Side-chain changes in a nanobody designed against an archaeal Rieske protein

The target was a Rieske domain-containing protein from Archaea: MEYGKIWFGEDSESEEEPKRDRTFFERVEHRKYRTPDGDTVKVKITEYEVKILYSNGAVEIISIEKLRVCPECLKEGLLPFTSSHVCPIHGIGTIPYDPDDFYAMEVAFNK

The starting binder was a nanobody, numbered here sequentially along its chain: DVQLQASGGGSVQAGGSLRLSCVASQNISSLYSMGWYRQVPGSQRERVALIFGENAFYAGSVEGRFTISRDNAKNSIYLQMNNLKPEDSAVYYCRALAPEIYWGQGTQVTVSS

In silico complex, binder last:
Amino acid sequence: MEYGKIWFGEDSESEEEPKRDRTFFERVEHRKYRTPDGDTVKVKITEYEVKILYSNGAVEIISIEKLRVCPECLKEGLLPFTSSHVCPIHGIGTIPYDPDDFYAMEVAFNK
Amino acid sequence: DVQLQASGGGSVQAGGSLRLSCVASQNISSLYSMGWYRQVPGSQRERVALIFGENAFYAGSVEGRFTISRDNAKNSIYLQMNNLKPEDSAVYYCRALAPEIYWGQGTQVTVSS
């Protein structure tokens, strides 16, 4: 775990406000993708896992250690995250998730 | 399979320069990415620089001092390392993403005070 601090209850006996929004003390990234059918999928990315919320309410959680990426899905705006070594849509090999590689792909594909 | 041959390592004094080269066995324009990583014994391999498409990305510790470039005609990438510091001493590895990850052999860079 890289970082996290709950500041509520930290000393503030004077009314000085050290930092306040305790509800945002961890790094969380959010993304939206499509399924091949065009439905929207919401994704929450943390240091430890990816949580995928499908339009029908189903939830999938993939730990970072098992997380893989299909670059072609990402390029097309489709859900790129999977635990499979083969992309279920493109049939190509997936790559292990790495935050820096993923950021680089996002930049390259959005230009 | 992509085979990668890295070269150009060596010993220099702090403030000096080195240029690393990496030749790939296939057309690098068909790869998703190539880049340079480094590793100090006992630590994890860390990203130094990479090219993805037309974009270059750098670790904060080397930005402004290192430049990654490529020559598609020679199936090669390069790392120009300027103003080297002792903390840049490491084994440097070339990496390709295709989508599988391929690593070259390491080349040692040693920077003396």

Every structure and binding outcome below was computed, and none was measured.

The first variant, Y32V+F52M, was predicted to weaken the interaction with the target. In the starting binder, Y32 in CDR1 rested against target P71, while F52 in CDR2 covered target A104, M105, A108 and F109. The variant could not be placed reliably on the target. Both mutations removed aromatic rings, which may suit these nonpolar surfaces better than a short valine or a flexible methionine. The starting design was kept.

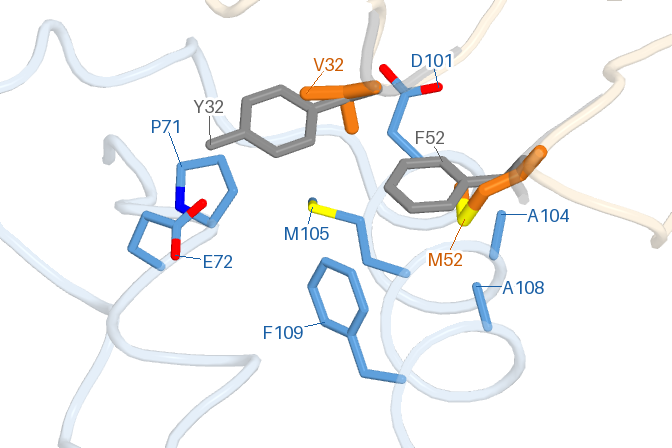
Y32V+F52M laid onto the earlier pose near target P71, A104, M105 and A108, with old side chains gray, new ones orange and target residues blue. Here and below, any dashes link polar atoms that lie close in one sampled model; the text counts only contacts that most of the models share.

Introducing A98K+P99S into CDR3 raised predicted binding greatly. Binder A98 had made no lasting contact, and K98 only grazed target I95. P99 had leaned on I95, whereas S99 hydrogen-bonded through its backbone to target R68. The binder also shifted, gaining a hydrogen bond from S33 to target D101, a salt bridge from R95 to target D98, and packing of L97 against target P96. Removing the rigid proline may have let the loop settle, although neither mutation was tested alone. This became the best design so far.

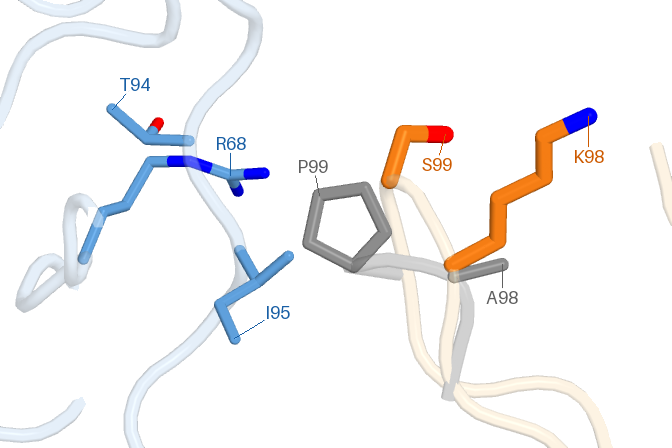
A98K+P99S near target R68, T94 and I95, with the old binder laid onto the new pose.

The predicted consequence of Y58E+L97Y was much weaker binding. Binder Y58 in CDR2 had no stable contact, but L97 in CDR3 fitted against target I95, P96 and D101. No trustworthy pose emerged for the variant. Tyrosine may have been too bulky for the leucine's place, though the new charge at position 58 could also have contributed.

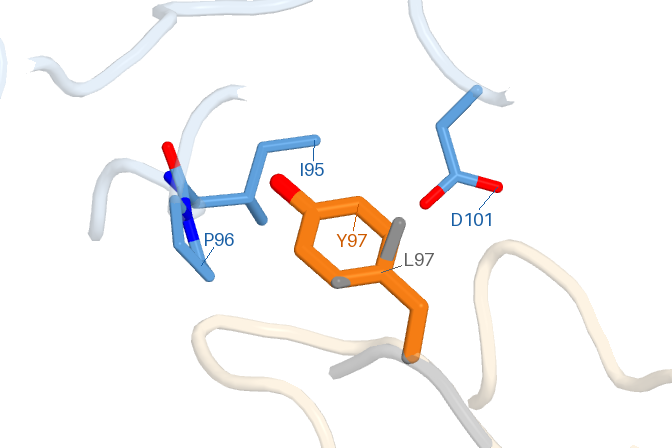
L97Y laid onto the earlier pose beside target I95, P96 and D101.

Y32R+F57Y was expected to make the binder far less potent than the best design so far. Binder Y32 had lain against target P71 and I95, and F57 in CDR2 against helical target residues A104 and V107. Both mutations brought polar groups to nonpolar contacts, a plausible cost, but the variant's pose was too uncertain to show what either did.

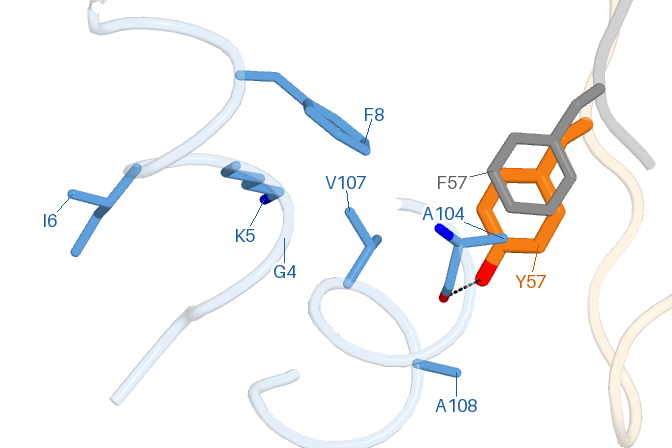
F57Y with target residues including I6, F8, A104 and V107.

L97I+S99Y sharply weakened the modelled interaction. Binder I97 kept the contact with target I95 but no longer reached P96 or D101. Y99 preserved the backbone bond to target R68 and added packing on G93. The pose moved, however, breaking the hydrogen bond from binder S33 to target D101 and the salt bridge from binder E100 to target R68. The tyrosine's new contact apparently did not repay these losses.

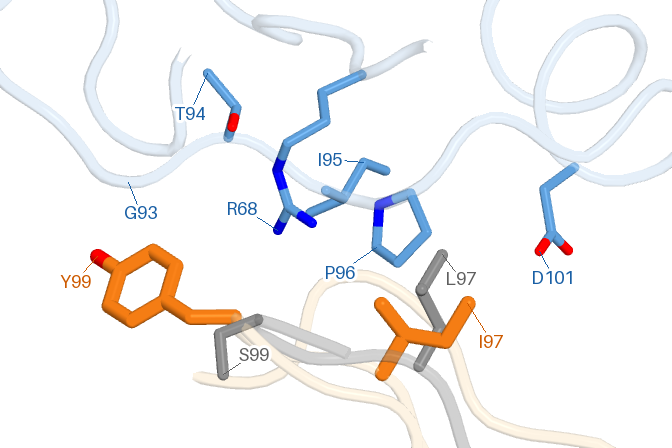
L97I+S99Y near target R68, G93, I95, P96 and D101.

Introducing E100D into CDR3 lowered predicted binding. The binder's glutamate had formed a salt bridge with target R68, whereas the aspartate merely brushed target P96 in a shifted pose. Aspartate carries the same charge on a chain one carbon shorter, so this single mutation suggested that reach mattered here.

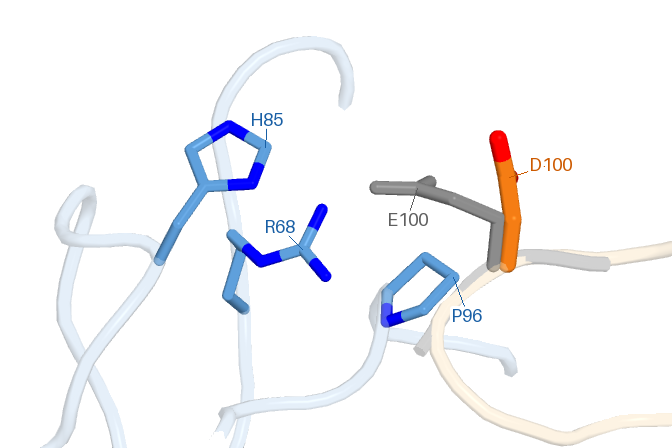
E100D near target R68, H85 and P96.

For L50F+F52Q, both in CDR2, the computed consequence was weakened binding. Binder L50 had lightly touched target D100, D101 and A104, and F50 packed against D100 and A104. Q52 hydrogen-bonded to the backbone of target D101 and M105 and still lay against A104 and M105, but lost A108. As the pose shifted, binder framework residue R47 gained salt bridges to target D98 and D101, while F57 left target V107. The added polar bonds seemed not to make up for poorer nonpolar coverage of the helix.

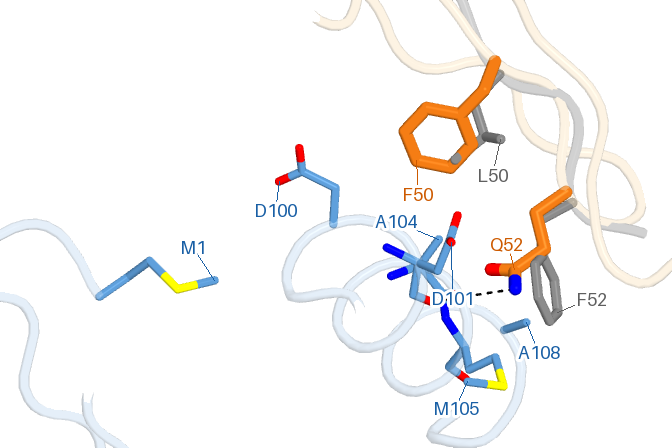
L50F+F52Q near target D100, D101, A104, M105 and A108.

A59Y+S99G was predicted to leave the binder much less potent than the best design so far. Binder A59 in CDR2 had made no regular contact, while S99 supplied the backbone bond to target R68. The variant had no dependable pose. Glycine can make the same bond, so the cause may have been a looser CDR3, the added bulk at position 59, or both.

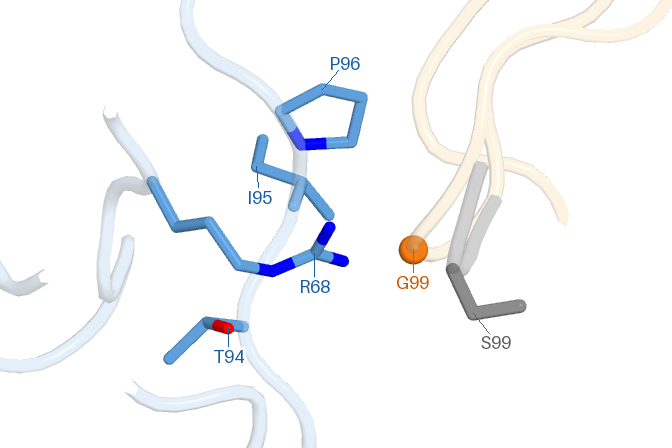
S99G laid onto the earlier pose near target R68, T94, I95 and P96.

F57R+S99H weakened the predicted interaction. Binder H99 retained the backbone bond to target R68. Where F57 had packed on target A104 and V107, R57 lay against Y103 and A104. Arginine's long stem can pack against a helix, but it may have been a poor substitute for the ring beside V107.

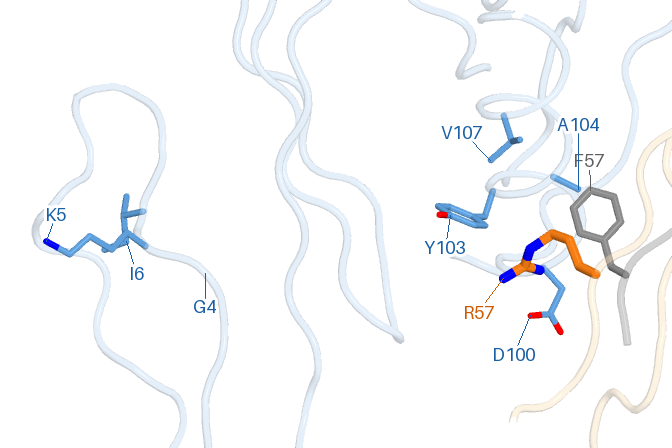
F57R near target D100, Y103, A104 and V107.

Introducing Y32F+F52R lowered modelled binding steeply, and the variant could not be positioned with confidence. Binder Y32 had contacted target P71 and I95, and F52 had covered target A104, M105 and A108. Placing a charge on that nonpolar helical face was the more drastic change, although the loss of the tyrosine hydroxyl could not be ruled out as a cause.

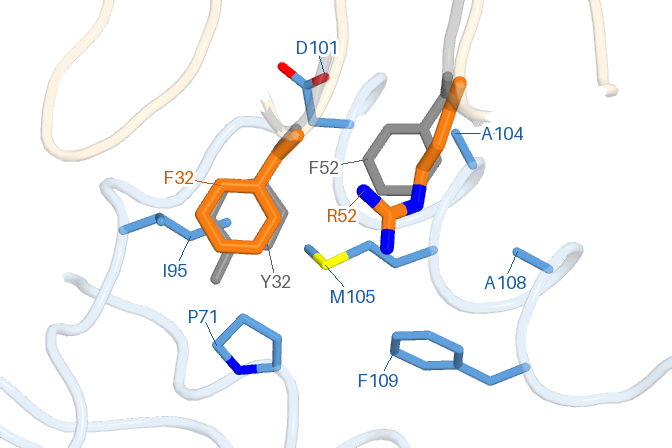
Y32F+F52R near target P71, I95, A104, M105 and A108.

The expected consequence of L50R+F57A was greatly weakened binding. Binder R50 packed on target A104 but formed no salt bridge with D100 or D101, the target acids that L50 had skimmed. A57 lost the phenylalanine's hold on target A104 and V107, and in the shifted pose binder L97 left target P96. A nearby opposite charge thus did not guarantee a pairing, and alanine was probably too small to reach the helix.

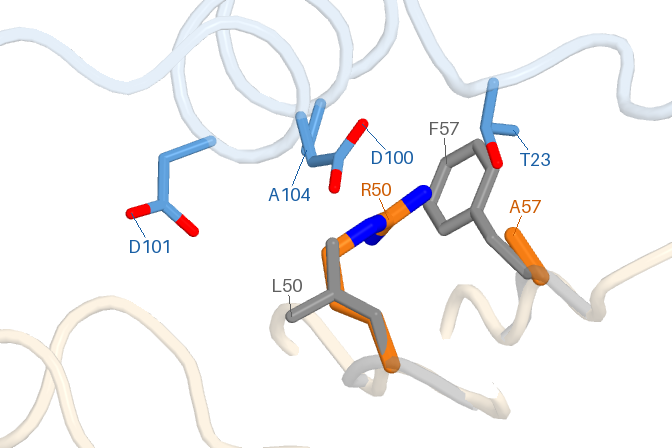
L50R+F57A near target D100, D101 and A104, with the old binder laid onto the new pose.

A56T was predicted to make the binder more potent than the best design so far. Neither alanine nor threonine at this CDR2 position made lasting contact with the target, so the contacts did not explain the gain. An indirect effect on the neighboring F57 was possible. A56T joined A98K+P99S in the best design so far.

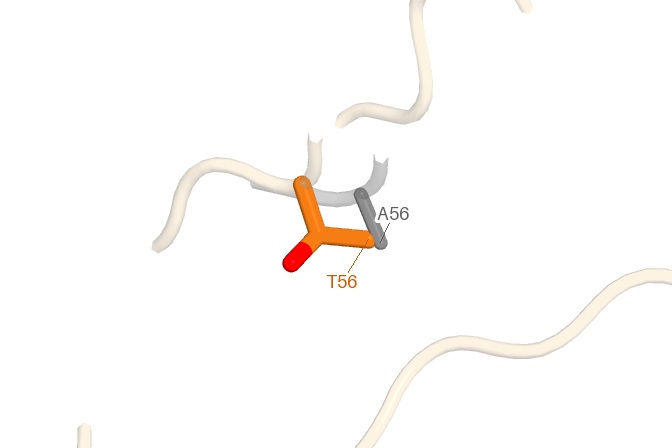
A56T, with no target residue close enough to be drawn.

F57L+S99R strongly weakened the computed interaction. Binder F57 now spanned target Y103, A104 and V107, whereas L57 contacted D100 and Y103, leaving A104 and V107 behind. R99 kept the backbone bond to target R68, though it put a positive charge near that arginine. Either change could have been costly, but the lost packing suggested that hydrophobicity alone was not enough at position 57.

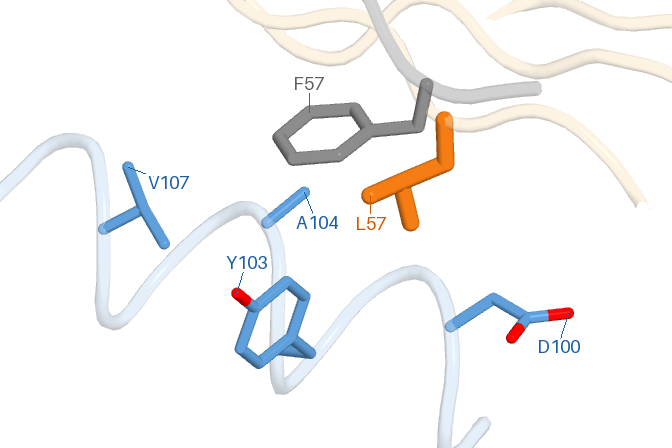
F57L near target D100, Y103, A104 and V107.

Introducing E100L greatly lowered predicted binding. Binder L100 gave up the salt bridge to target R68 and made only glancing contact with target P96. Together with E100D, this suggested that the position needed both a negative charge and the length to deliver it.

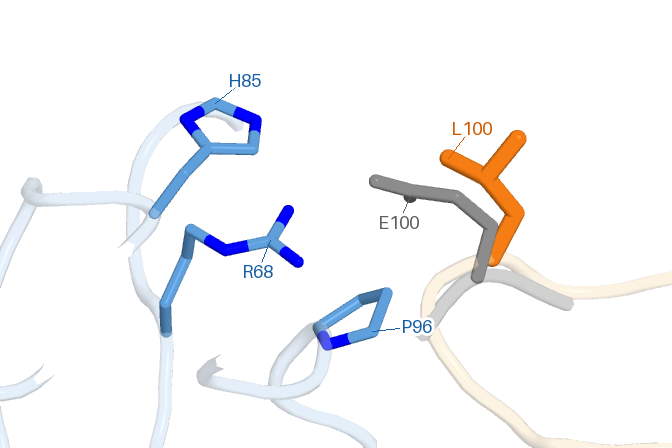
E100L near target R68, H85 and P96.

The modelled consequence of Y32F+F57K was far weaker binding. Binder F32 kept target P71 and I95 and added M105, while binder L50 traded target D100 for D101. K57 held none of the phenylalanine's contacts with target Y103, A104 and V107. The lysine was therefore the likelier cause, though the mutations were not separated.

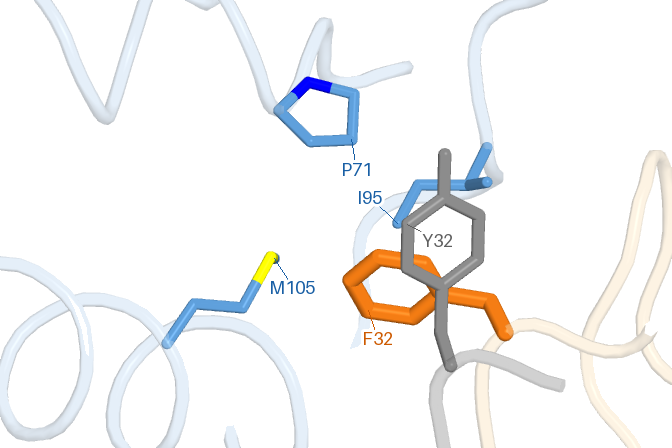
Y32F near target P71, I95 and M105.

F57E was expected to render the binder much less potent than the best design so far. It replaced the ring lying on target Y103, A104 and V107 with a carboxylate, and no reliable pose was found. Made alone, this mutation showed that position 57 mattered in its own right, plausibly because an acid suits neither that nonpolar patch nor the negatively charged target residues nearby.

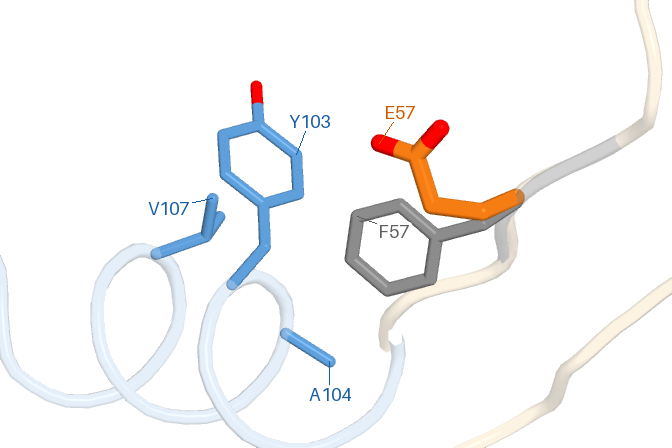
F57E laid onto the earlier pose beside target Y103, A104 and V107.

L31F+M34S strengthened the predicted interaction. Neither CDR1 position made stable contact with the target before or after, so the contacts left the gain unexplained. The pair flanks binder Y32 and S33 and may have altered how they were presented. Both mutations were carried into the best design so far.

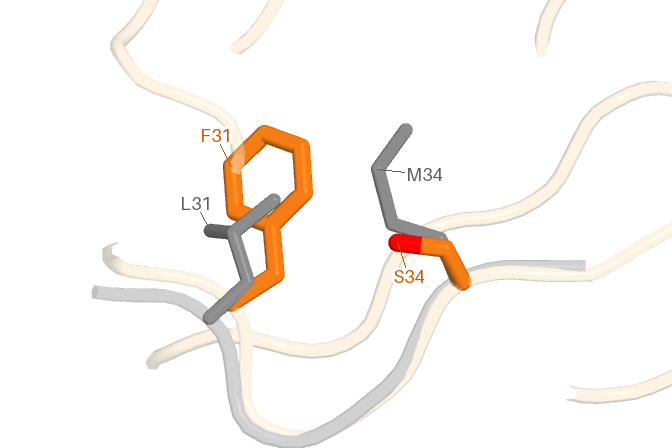
L31F+M34S, with no target residue close enough to be drawn.

Introducing F52R+N55S into CDR2 lowered computed binding substantially. Binder R52 kept the phenylalanine's contacts with target A104 and M105 but lost A108, and S55 gave up the asparagine's light touch on that same residue. Binder L50 also left target D100. As with the F52Q variant, uncovering A108 accompanied a poorer result.

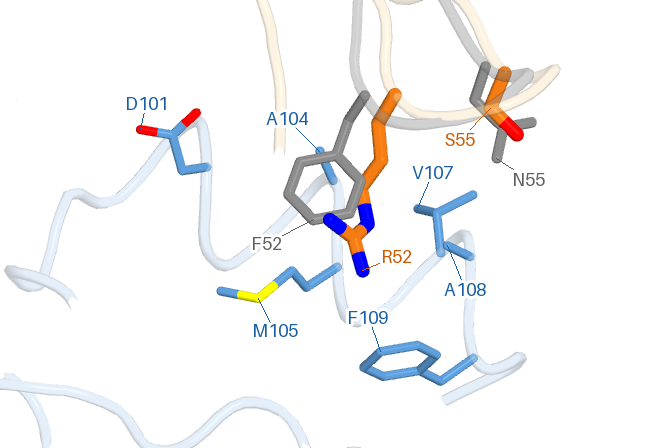
F52R+N55S near target D101, A104, M105 and A108.

The predicted consequence of L50F+F57H was much weaker binding. Binder F50 packed on target A104 in place of L50's contact with D100, and binder framework residue Y37 lost its hydrogen bond to target D100. H57 maintained no contact where F57 had covered target Y103, A104 and V107. The smaller, more polar ring seemed a poor replacement, although the bulkier F50 may have shared the blame.

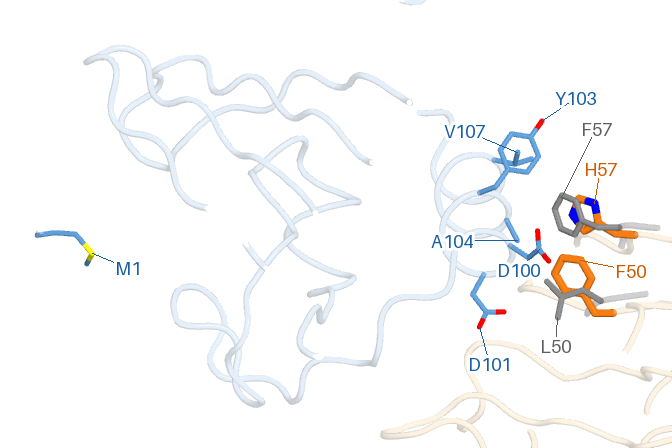
L50F+F57H near target D100, Y103, A104 and V107.

The best design overall carried L31F+M34S+A56T+A98K+P99S. It had a confidently modelled interface and was predicted to bind far better than the starting design.

Its sequence was: DVQLQASGGGSVQAGGSLRLSCVASQNISSFYSSGWYRQVPGSQRERVALIFGENTFYAGSVEGRFTISRDNAKNSIYLQMNNLKPEDSAVYYCRALKSEIYWGQGTQVTVSS

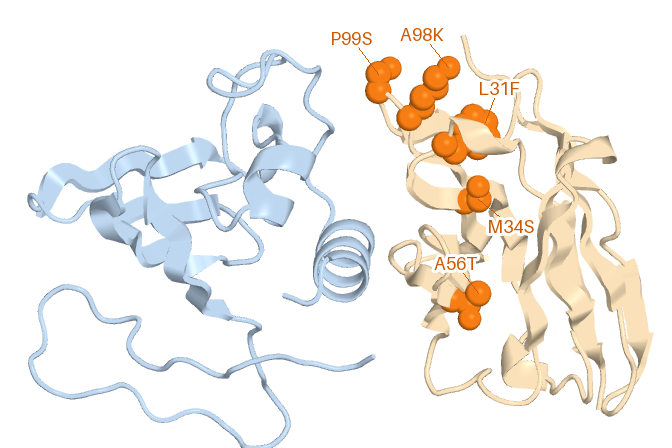
The final complex, with the target pale blue, the binder pale orange and side chains that differ from the start as orange spheres.

On this target, the predictions favor phenylalanines at binder positions 52 and 57, the first covering target A104, M105 and A108 and the second Y103, A104 and V107. Every variant that replaced either ring fared worse, though most carried a second mutation. They also favor leucine at binder 97 against target I95, P96 and D101, and the retained tyrosine at 32 against target P71 and I95. Binder I101 adds packing on target P96.

Around this packing, the favored design meets the target's charges with polar partners. Binder R95 pairs with target D98 and D101, S33 hydrogen-bonds to D101, and Y37 to D100, against which binder R47 and L50 also rest. Target R68 is best served by a glutamate at binder 100 and a backbone bond from 99, where serine, introduced with K98, did best. The predictions argue against shortening or neutralizing that glutamate, putting charged, polar or small side chains at 52 or 57, and adding bulk at 50 or 97. They also favor exploring positions beside the contact residues, where T56 and the pair F31 and S34 helped without steadily touching the target.